Scientist: The target is ribosomal RNA large subunit methyltransferase H from Gammaproteobacteria: MADVRLIAIGQKMPDWVQTACTEYLSRFRHQFNLILEDLPASKKAGTAAKEEHRKRMLDRLKPSDFLVLLDERGKSYSTVELAEQLTRWELTSRSLVFALGGADGWCEGMCERADSQWSLSRLVFPHPLARIIVVEQLYRADSVRRGHPYHRS

The starting minibinder is: NNSFYKSEEEFKKEMEEMFQRQLDLLKEYLEKKGKDNSLYKEGKKDAKKIVDEMVEEWKKQQQ

All structures and binding effects here are computed, not measured.

What's the binding verdict on the binder substitutions Phe11Ile/Leu39Tyr?

Colleague: Unfavorable: much weaker predicted binding. Binder Leu39 lies against target Asp15 and Trp16, while binder Phe11 has no steady contact. Tyrosine may be too bulky there, but the variant has no reliable placement to confirm that.

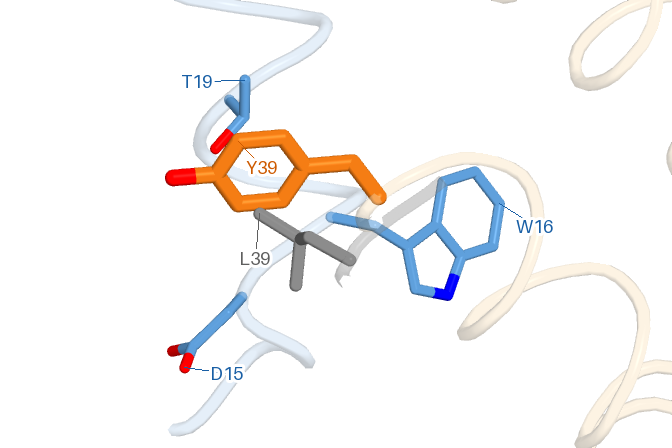
Leu39Tyr, with the old side chain gray, the new one orange, and target Asp15, Trp16 and Thr19 blue. These views use one predicted model apiece and draw its polar contacts as dashes; the text follows the consensus of the predictions, so the two can differ.

Scientist: Does Asn1Phe/Leu25Val leave affinity intact?

Colleague: Predicted affinity actually increases, making this the current lead. Binder Phe1 reaches target Ser121 and Leu123, where asparagine made no lasting contact, and the smaller valine keeps leucine's contacts with target Glu23, Tyr24 and Arg27. The binder shifts, and its Glu14 gains a salt bridge to target Arg140. Either substitution could be responsible.

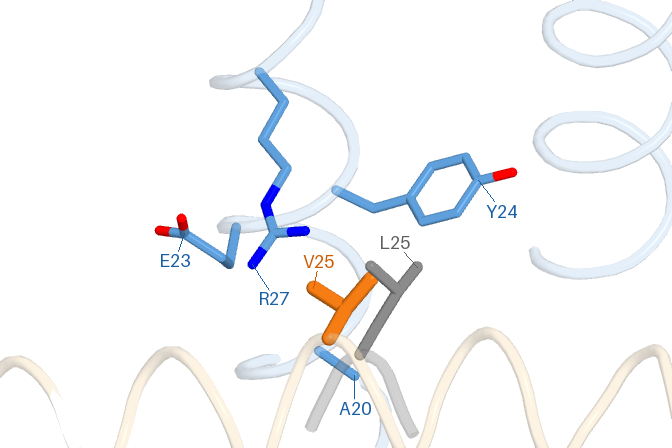
Leu25Val beside target Ala20, Glu23, Tyr24 and Arg27.

Scientist: Does Glu14Leu/Leu26Tyr/Asp46His compromise recognition of the target?

Colleague: Yes, severely in the prediction, leaving no dependable bound arrangement. In the current lead, Leu26 and Asp46 both touch target Trp16, the aspartate through a hydrogen bond. Larger rings may crowd that site, and binder Leu14 cannot form the salt bridge to target Arg140.

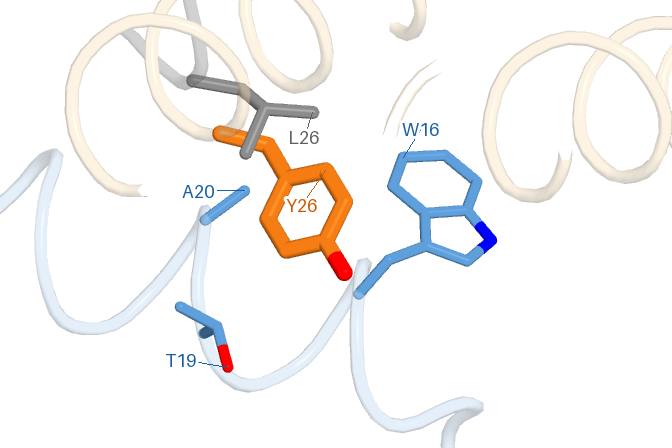
Leu26Tyr beside target Trp16, Thr19 and Ala20.

Scientist: Is Phe1Tyr/Glu14Leu/Ala47Gln expected to enhance or reduce affinity?

Colleague: It's expected to reduce it greatly. The substitutions add a hydroxyl to the ring facing target Leu123, remove the charge paired with target Arg140, and enlarge an alanine with no steady target contact. The variant's placement is too uncertain to say which matters.

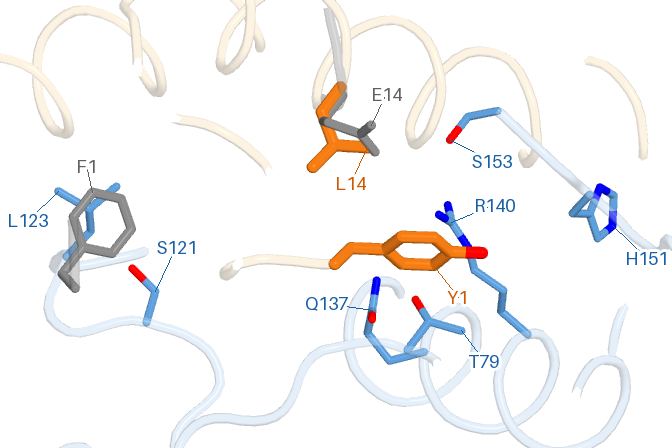
Phe1Tyr/Glu14Leu laid onto the earlier pose, near target Ser121, Leu123 and Arg140.

Scientist: Say whether Glu17Lys/Glu42Leu raises binding.

Colleague: It doesn't; predicted binding falls sharply. Binder Glu42 rests against target Trp16, and leucine loses that contact. Binder position 17 has no steady partner either way, but the binder's Glu14 salt bridge and its Gln22 hydrogen bond to target Glu136 disappear, suggesting indirect effects.

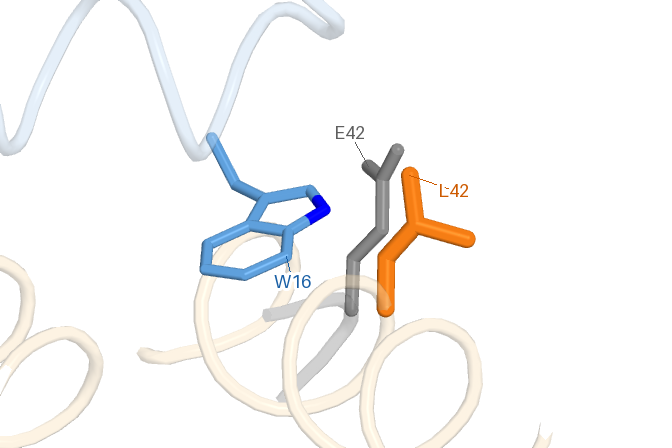
Glu42Leu beside target Trp16.

Scientist: What's the verdict on Arg21Tyr/Asp46Pro?

Colleague: Unfavorable: far weaker predicted binding, with no trustworthy complex. Tyrosine cannot keep arginine's salt bridge to target Glu136. Proline removes the side chain that hydrogen-bonds to target Trp16 and may distort the binder's second helix.

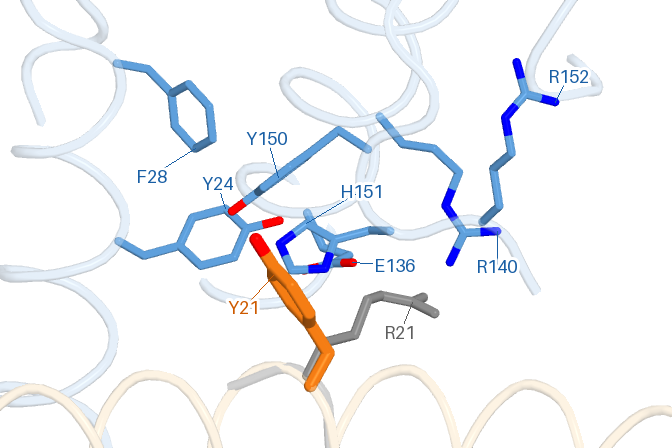
Arg21Tyr laid onto the earlier pose, near target Glu136, Arg140 and Tyr150.

Scientist: Does Arg21Ile/Leu39His leave affinity intact?

Colleague: No, modelled affinity drops steeply. Isoleucine cannot pair with the charge of target Glu136, and histidine puts a polar ring where leucine covered target Asp15 and Trp16. Either might hurt, but the new contacts can't be established.

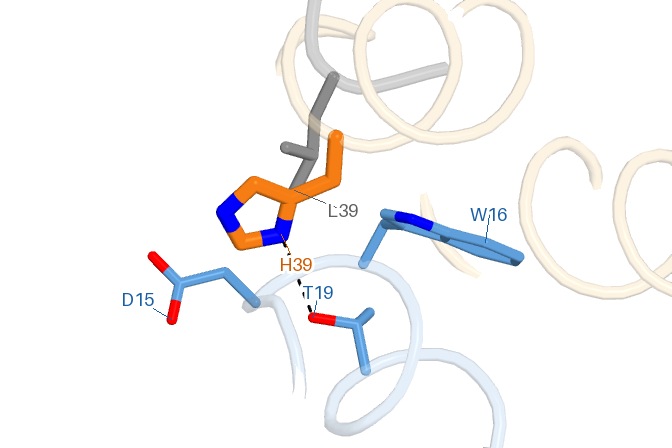
Leu39His beside target Asp15, Trp16 and Thr19.

Scientist: Does Tyr29Arg/Trp58Phe compromise recognition?

Colleague: No, predicted recognition improves greatly, and this becomes the current lead. Binder Arg29 keeps tyrosine's contacts with target Thr19 and Glu23 and adds a salt bridge to that glutamate. Binder Trp58 only grazed target Leu123, and phenylalanine has no steady contact. The new charge pair is a plausible cause, though the trial doesn't isolate it and the binder also shifts.

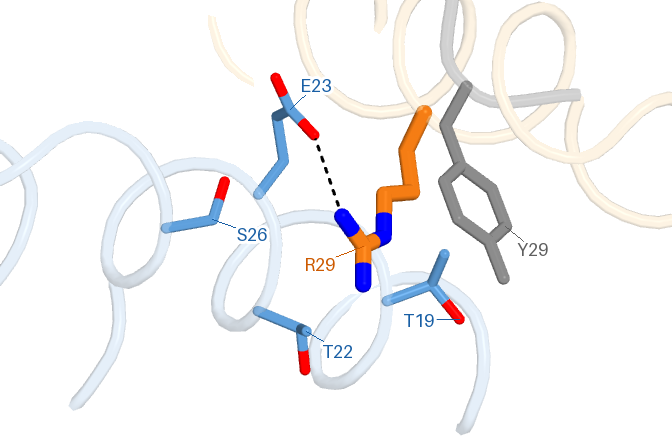
Tyr29Arg beside target Thr19, Thr22, Glu23 and Ser26.

Scientist: Is Phe4Asp/Asp46Tyr expected to be affinity-enhancing or affinity-reducing?

Colleague: It's expected to be strongly reducing, with no convincing fit. The binder gives up the ring lying against target Arg122 and the aspartate bonded to target Trp16, where tyrosine may be too large.

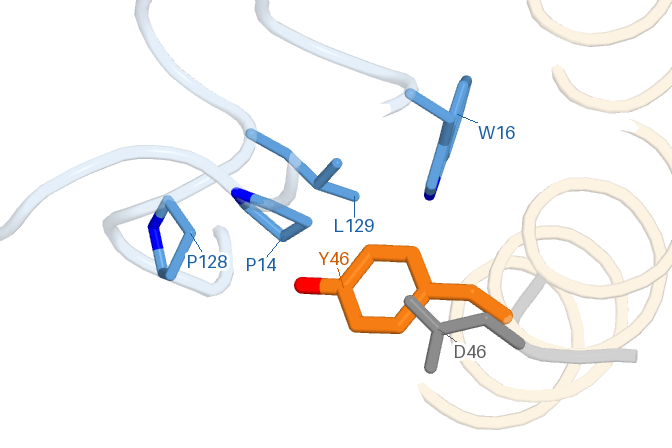
Asp46Tyr beside target Pro14, Trp16, Pro128 and Leu129.

Scientist: Say whether Phe1Asn/Arg21Lys/Gln22Ile raises binding.

Colleague: It does in the prediction, and all three enter the current lead. Binder Ile22 gives up glutamine's hydrogen bonds but nestles against target Tyr24, Ile132 and Glu136, a partly nonpolar patch that may suit it. Binder Lys21 hydrogen-bonds to the backbone of target Tyr150, whereas arginine paired with target Glu136 near the like-charged Arg140. Binder Phe1 was by now only brushing the target, so perhaps little is lost there, and binder Phe4 gains contacts with target Ser76, Tyr77 and Ser78.

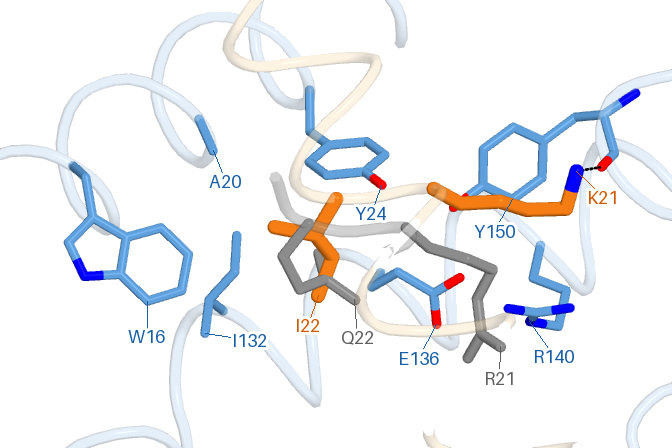
Gln22Ile/Arg21Lys near target Tyr24, Ile132, Glu136, Arg140 and Tyr150.

Scientist: What's the binding verdict on Ile22Phe/Glu42Asp/Asp46Arg?

Colleague: Unfavorable: much weaker computed binding. Phenylalanine may overfill the space by target Tyr24 and Ile132, while the other substitutions shorten one acidic neighbor of target Trp16 and reverse the charge of another. Without a reliable complex, the cause stays open.

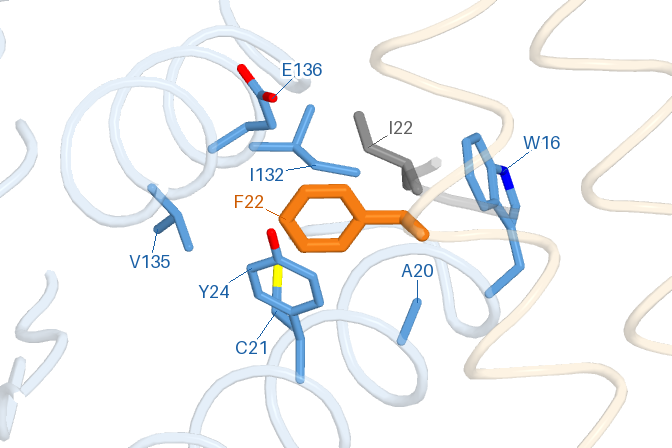
Ile22Phe near target Trp16, Tyr24, Ile132 and Glu136.

Scientist: Does Phe11Asp/Ile50Leu leave affinity intact?

Colleague: No, predicted affinity drops heavily, and the binder's placement becomes uncertain. Its Phe11 now touches target Leu123, and its Ile50 touches target Leu129. Aspartate is probably a poor partner for leucine, though the reshaped side chain at binder position 50 could also contribute.

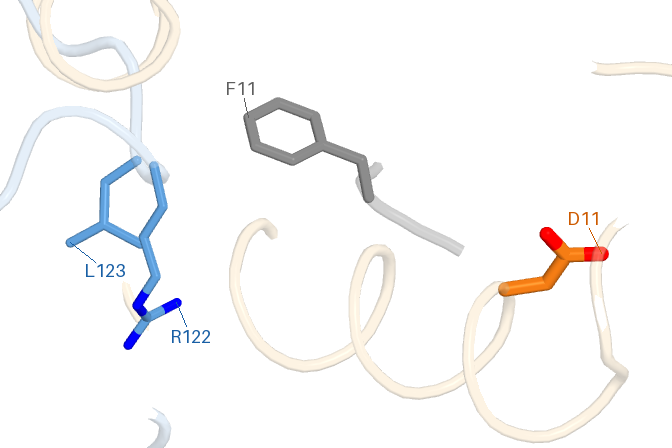
Phe11Asp laid onto the earlier pose, beside target Arg122 and Leu123.

Scientist: Does Leu26Ser/Lys32Arg compromise recognition?

Colleague: Yes, predicted recognition is compromised. Binder Leu26 covers target Trp16 and Thr19. Serine touches target Thr19 and Ala20 and hydrogen-bonds to the tryptophan's backbone, which may not repay the lost nonpolar contact. Binder Arg32 keeps lysine's salt bridge to target Glu23.

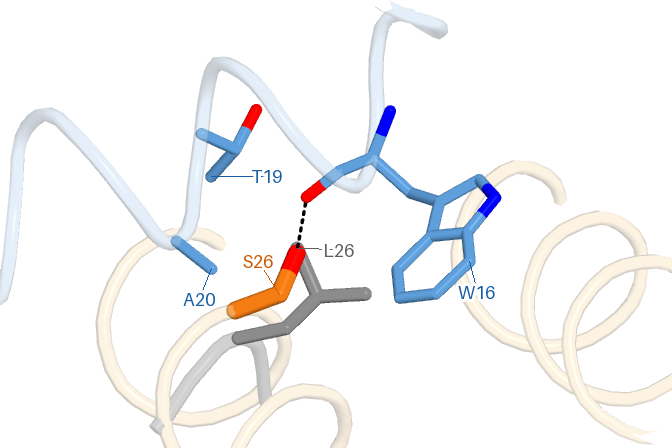
Leu26Ser beside target Trp16, Thr19 and Ala20.

Scientist: Is Met15Gln/Lys21Arg expected to enhance or reduce affinity?

Colleague: It's expected to do neither, so the current lead stays. Glutamine loses methionine's contact with target Leu123. Arginine regains the salt bridge to target Glu136 and reaches target Ser153, but again sits near the target's positive Arg140. The effects may cancel, or each may be small.

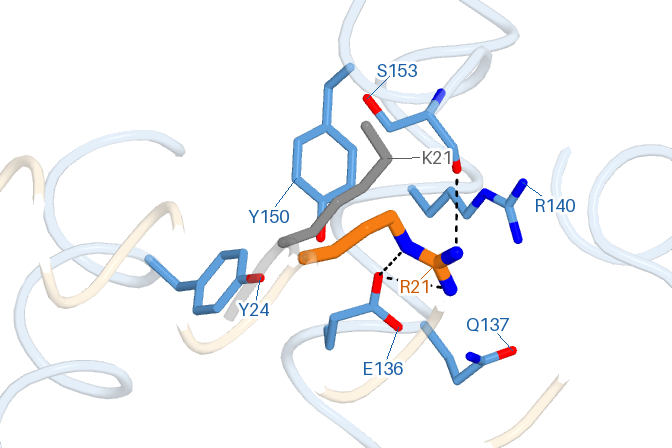
Lys21Arg near target Glu136, Arg140, Tyr150 and Ser153.

Scientist: Say whether Leu26Phe/Leu30Lys raises binding.

Colleague: It doesn't; it lowers modelled binding greatly. Binder Phe26 still touches target Trp16 and Thr19 and adds Ala20, while binder Lys30 loses leucine's glancing contact with that threonine. The salt bridge from binder Lys32 to target Glu23 also disappears. The local contacts don't readily explain so large a drop.

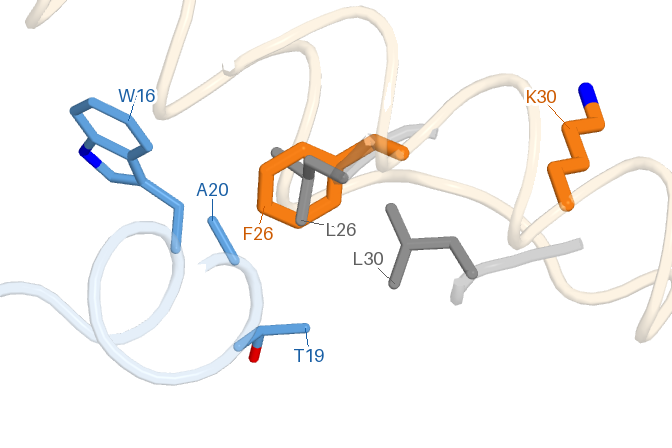
Leu26Phe/Leu30Lys near target Trp16, Thr19 and Ala20.

Scientist: What's the verdict on Met15Gln/Lys21Arg/Lys32Arg?

Colleague: Indifferent: no real change in predicted binding, so none is kept. Binder Gln15 only skims target Phe125, binder Arg21 again pairs with target Glu136, and binder Arg32 preserves the bridge to target Glu23. Since adding Lys32Arg makes little difference here, Leu26Ser probably caused the loss when those two came together.

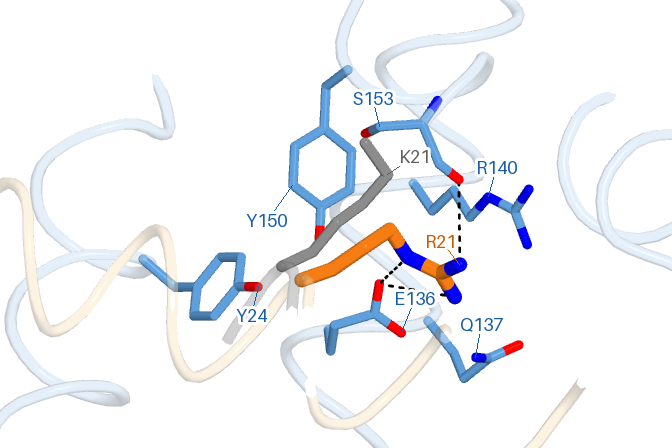
Lys21Arg near target Tyr24, Glu136, Arg140 and Tyr150.

Scientist: Does Asn2Gly/Leu39Phe leave affinity intact?

Colleague: No, predicted affinity falls a long way. Glycine loses asparagine's hydrogen bond to the backbone of target Arg122, and phenylalanine keeps target Trp16 but loses Asp15. The binder shifts and its Phe4 leaves target Ser76 through Ser78. A looser loop or the bulkier ring could be responsible.

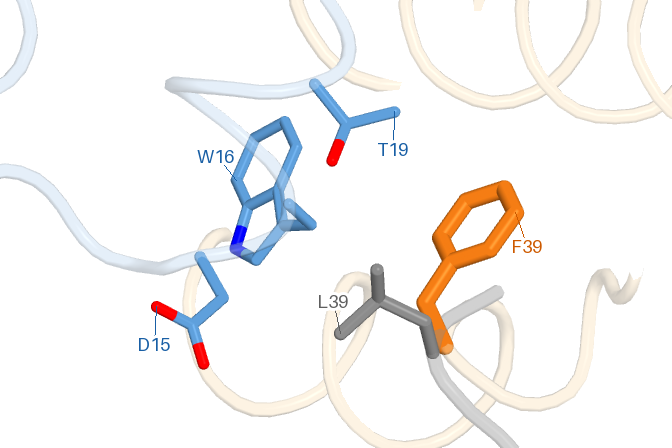
Leu39Phe beside target Asp15, Trp16 and Thr19.

Scientist: Does Tyr5Gln/Phe11Asp compromise recognition?

Colleague: Yes, badly, according to the prediction. Binder Tyr5 hydrogen-bonds to target Arg122 and binder Phe11 meets target Leu123, but neither replacement holds a target contact. The binder moves and its Phe4 again loses contacts, suggesting that these aromatic residues help seat its N-terminal region.

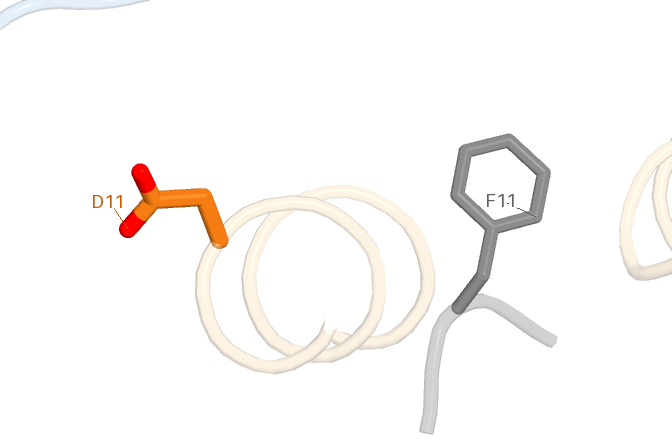
Phe11Asp with the old binder laid onto the new pose and no target residue close enough to draw.

Scientist: Which design is best overall?

Colleague: The current lead, carrying Arg21Lys/Gln22Ile/Leu25Val/Tyr29Arg/Trp58Phe. It's predicted to bind far better than the start, with a confidently modelled interface. Its sequence is: NNSFYKSEEEFKKEMEEMFQKILDVLKERLEKKGKDNSLYKEGKKDAKKIVDEMVEEFKKQQQ

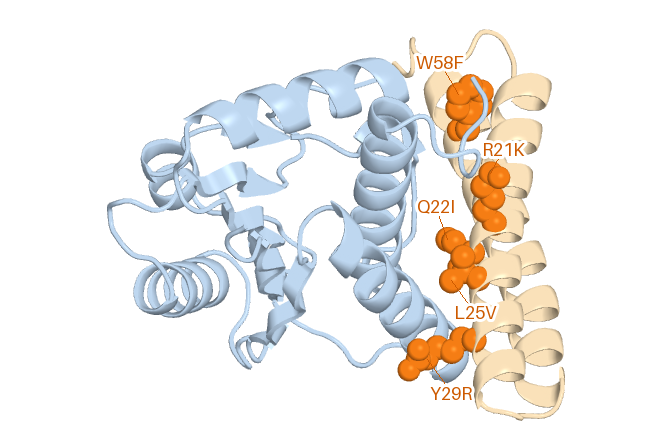
The final complex, with the target pale blue, the binder pale orange and side chains that differ from the start as orange spheres.

Scientist: What does this target want from a binder?

Colleague: The substitutions come in groups, so individual preferences are inferences. The predictions favor surrounding target Trp16 with the binder's nonpolar Phe19, Leu23, Leu26 and Leu39, plus its Glu42 and hydrogen-bonding Asp46. They favor compact nonpolar side chains at binder positions 22 and 25 against target Tyr24, and positive ones at binder positions 29 and 32 facing target Glu23. Lysine or arginine appears acceptable at binder positions 21 and 32. The binder's Asn2 and aromatic Phe4, Tyr5 and Phe11 extend the interface around target Arg122 and Leu123.

The predictions disfavor variants that replace binder Asp46, put rings at binder positions 22, 26 or 39, shrink its Leu26 to serine, or swap its Phe4 or Phe11 for aspartate.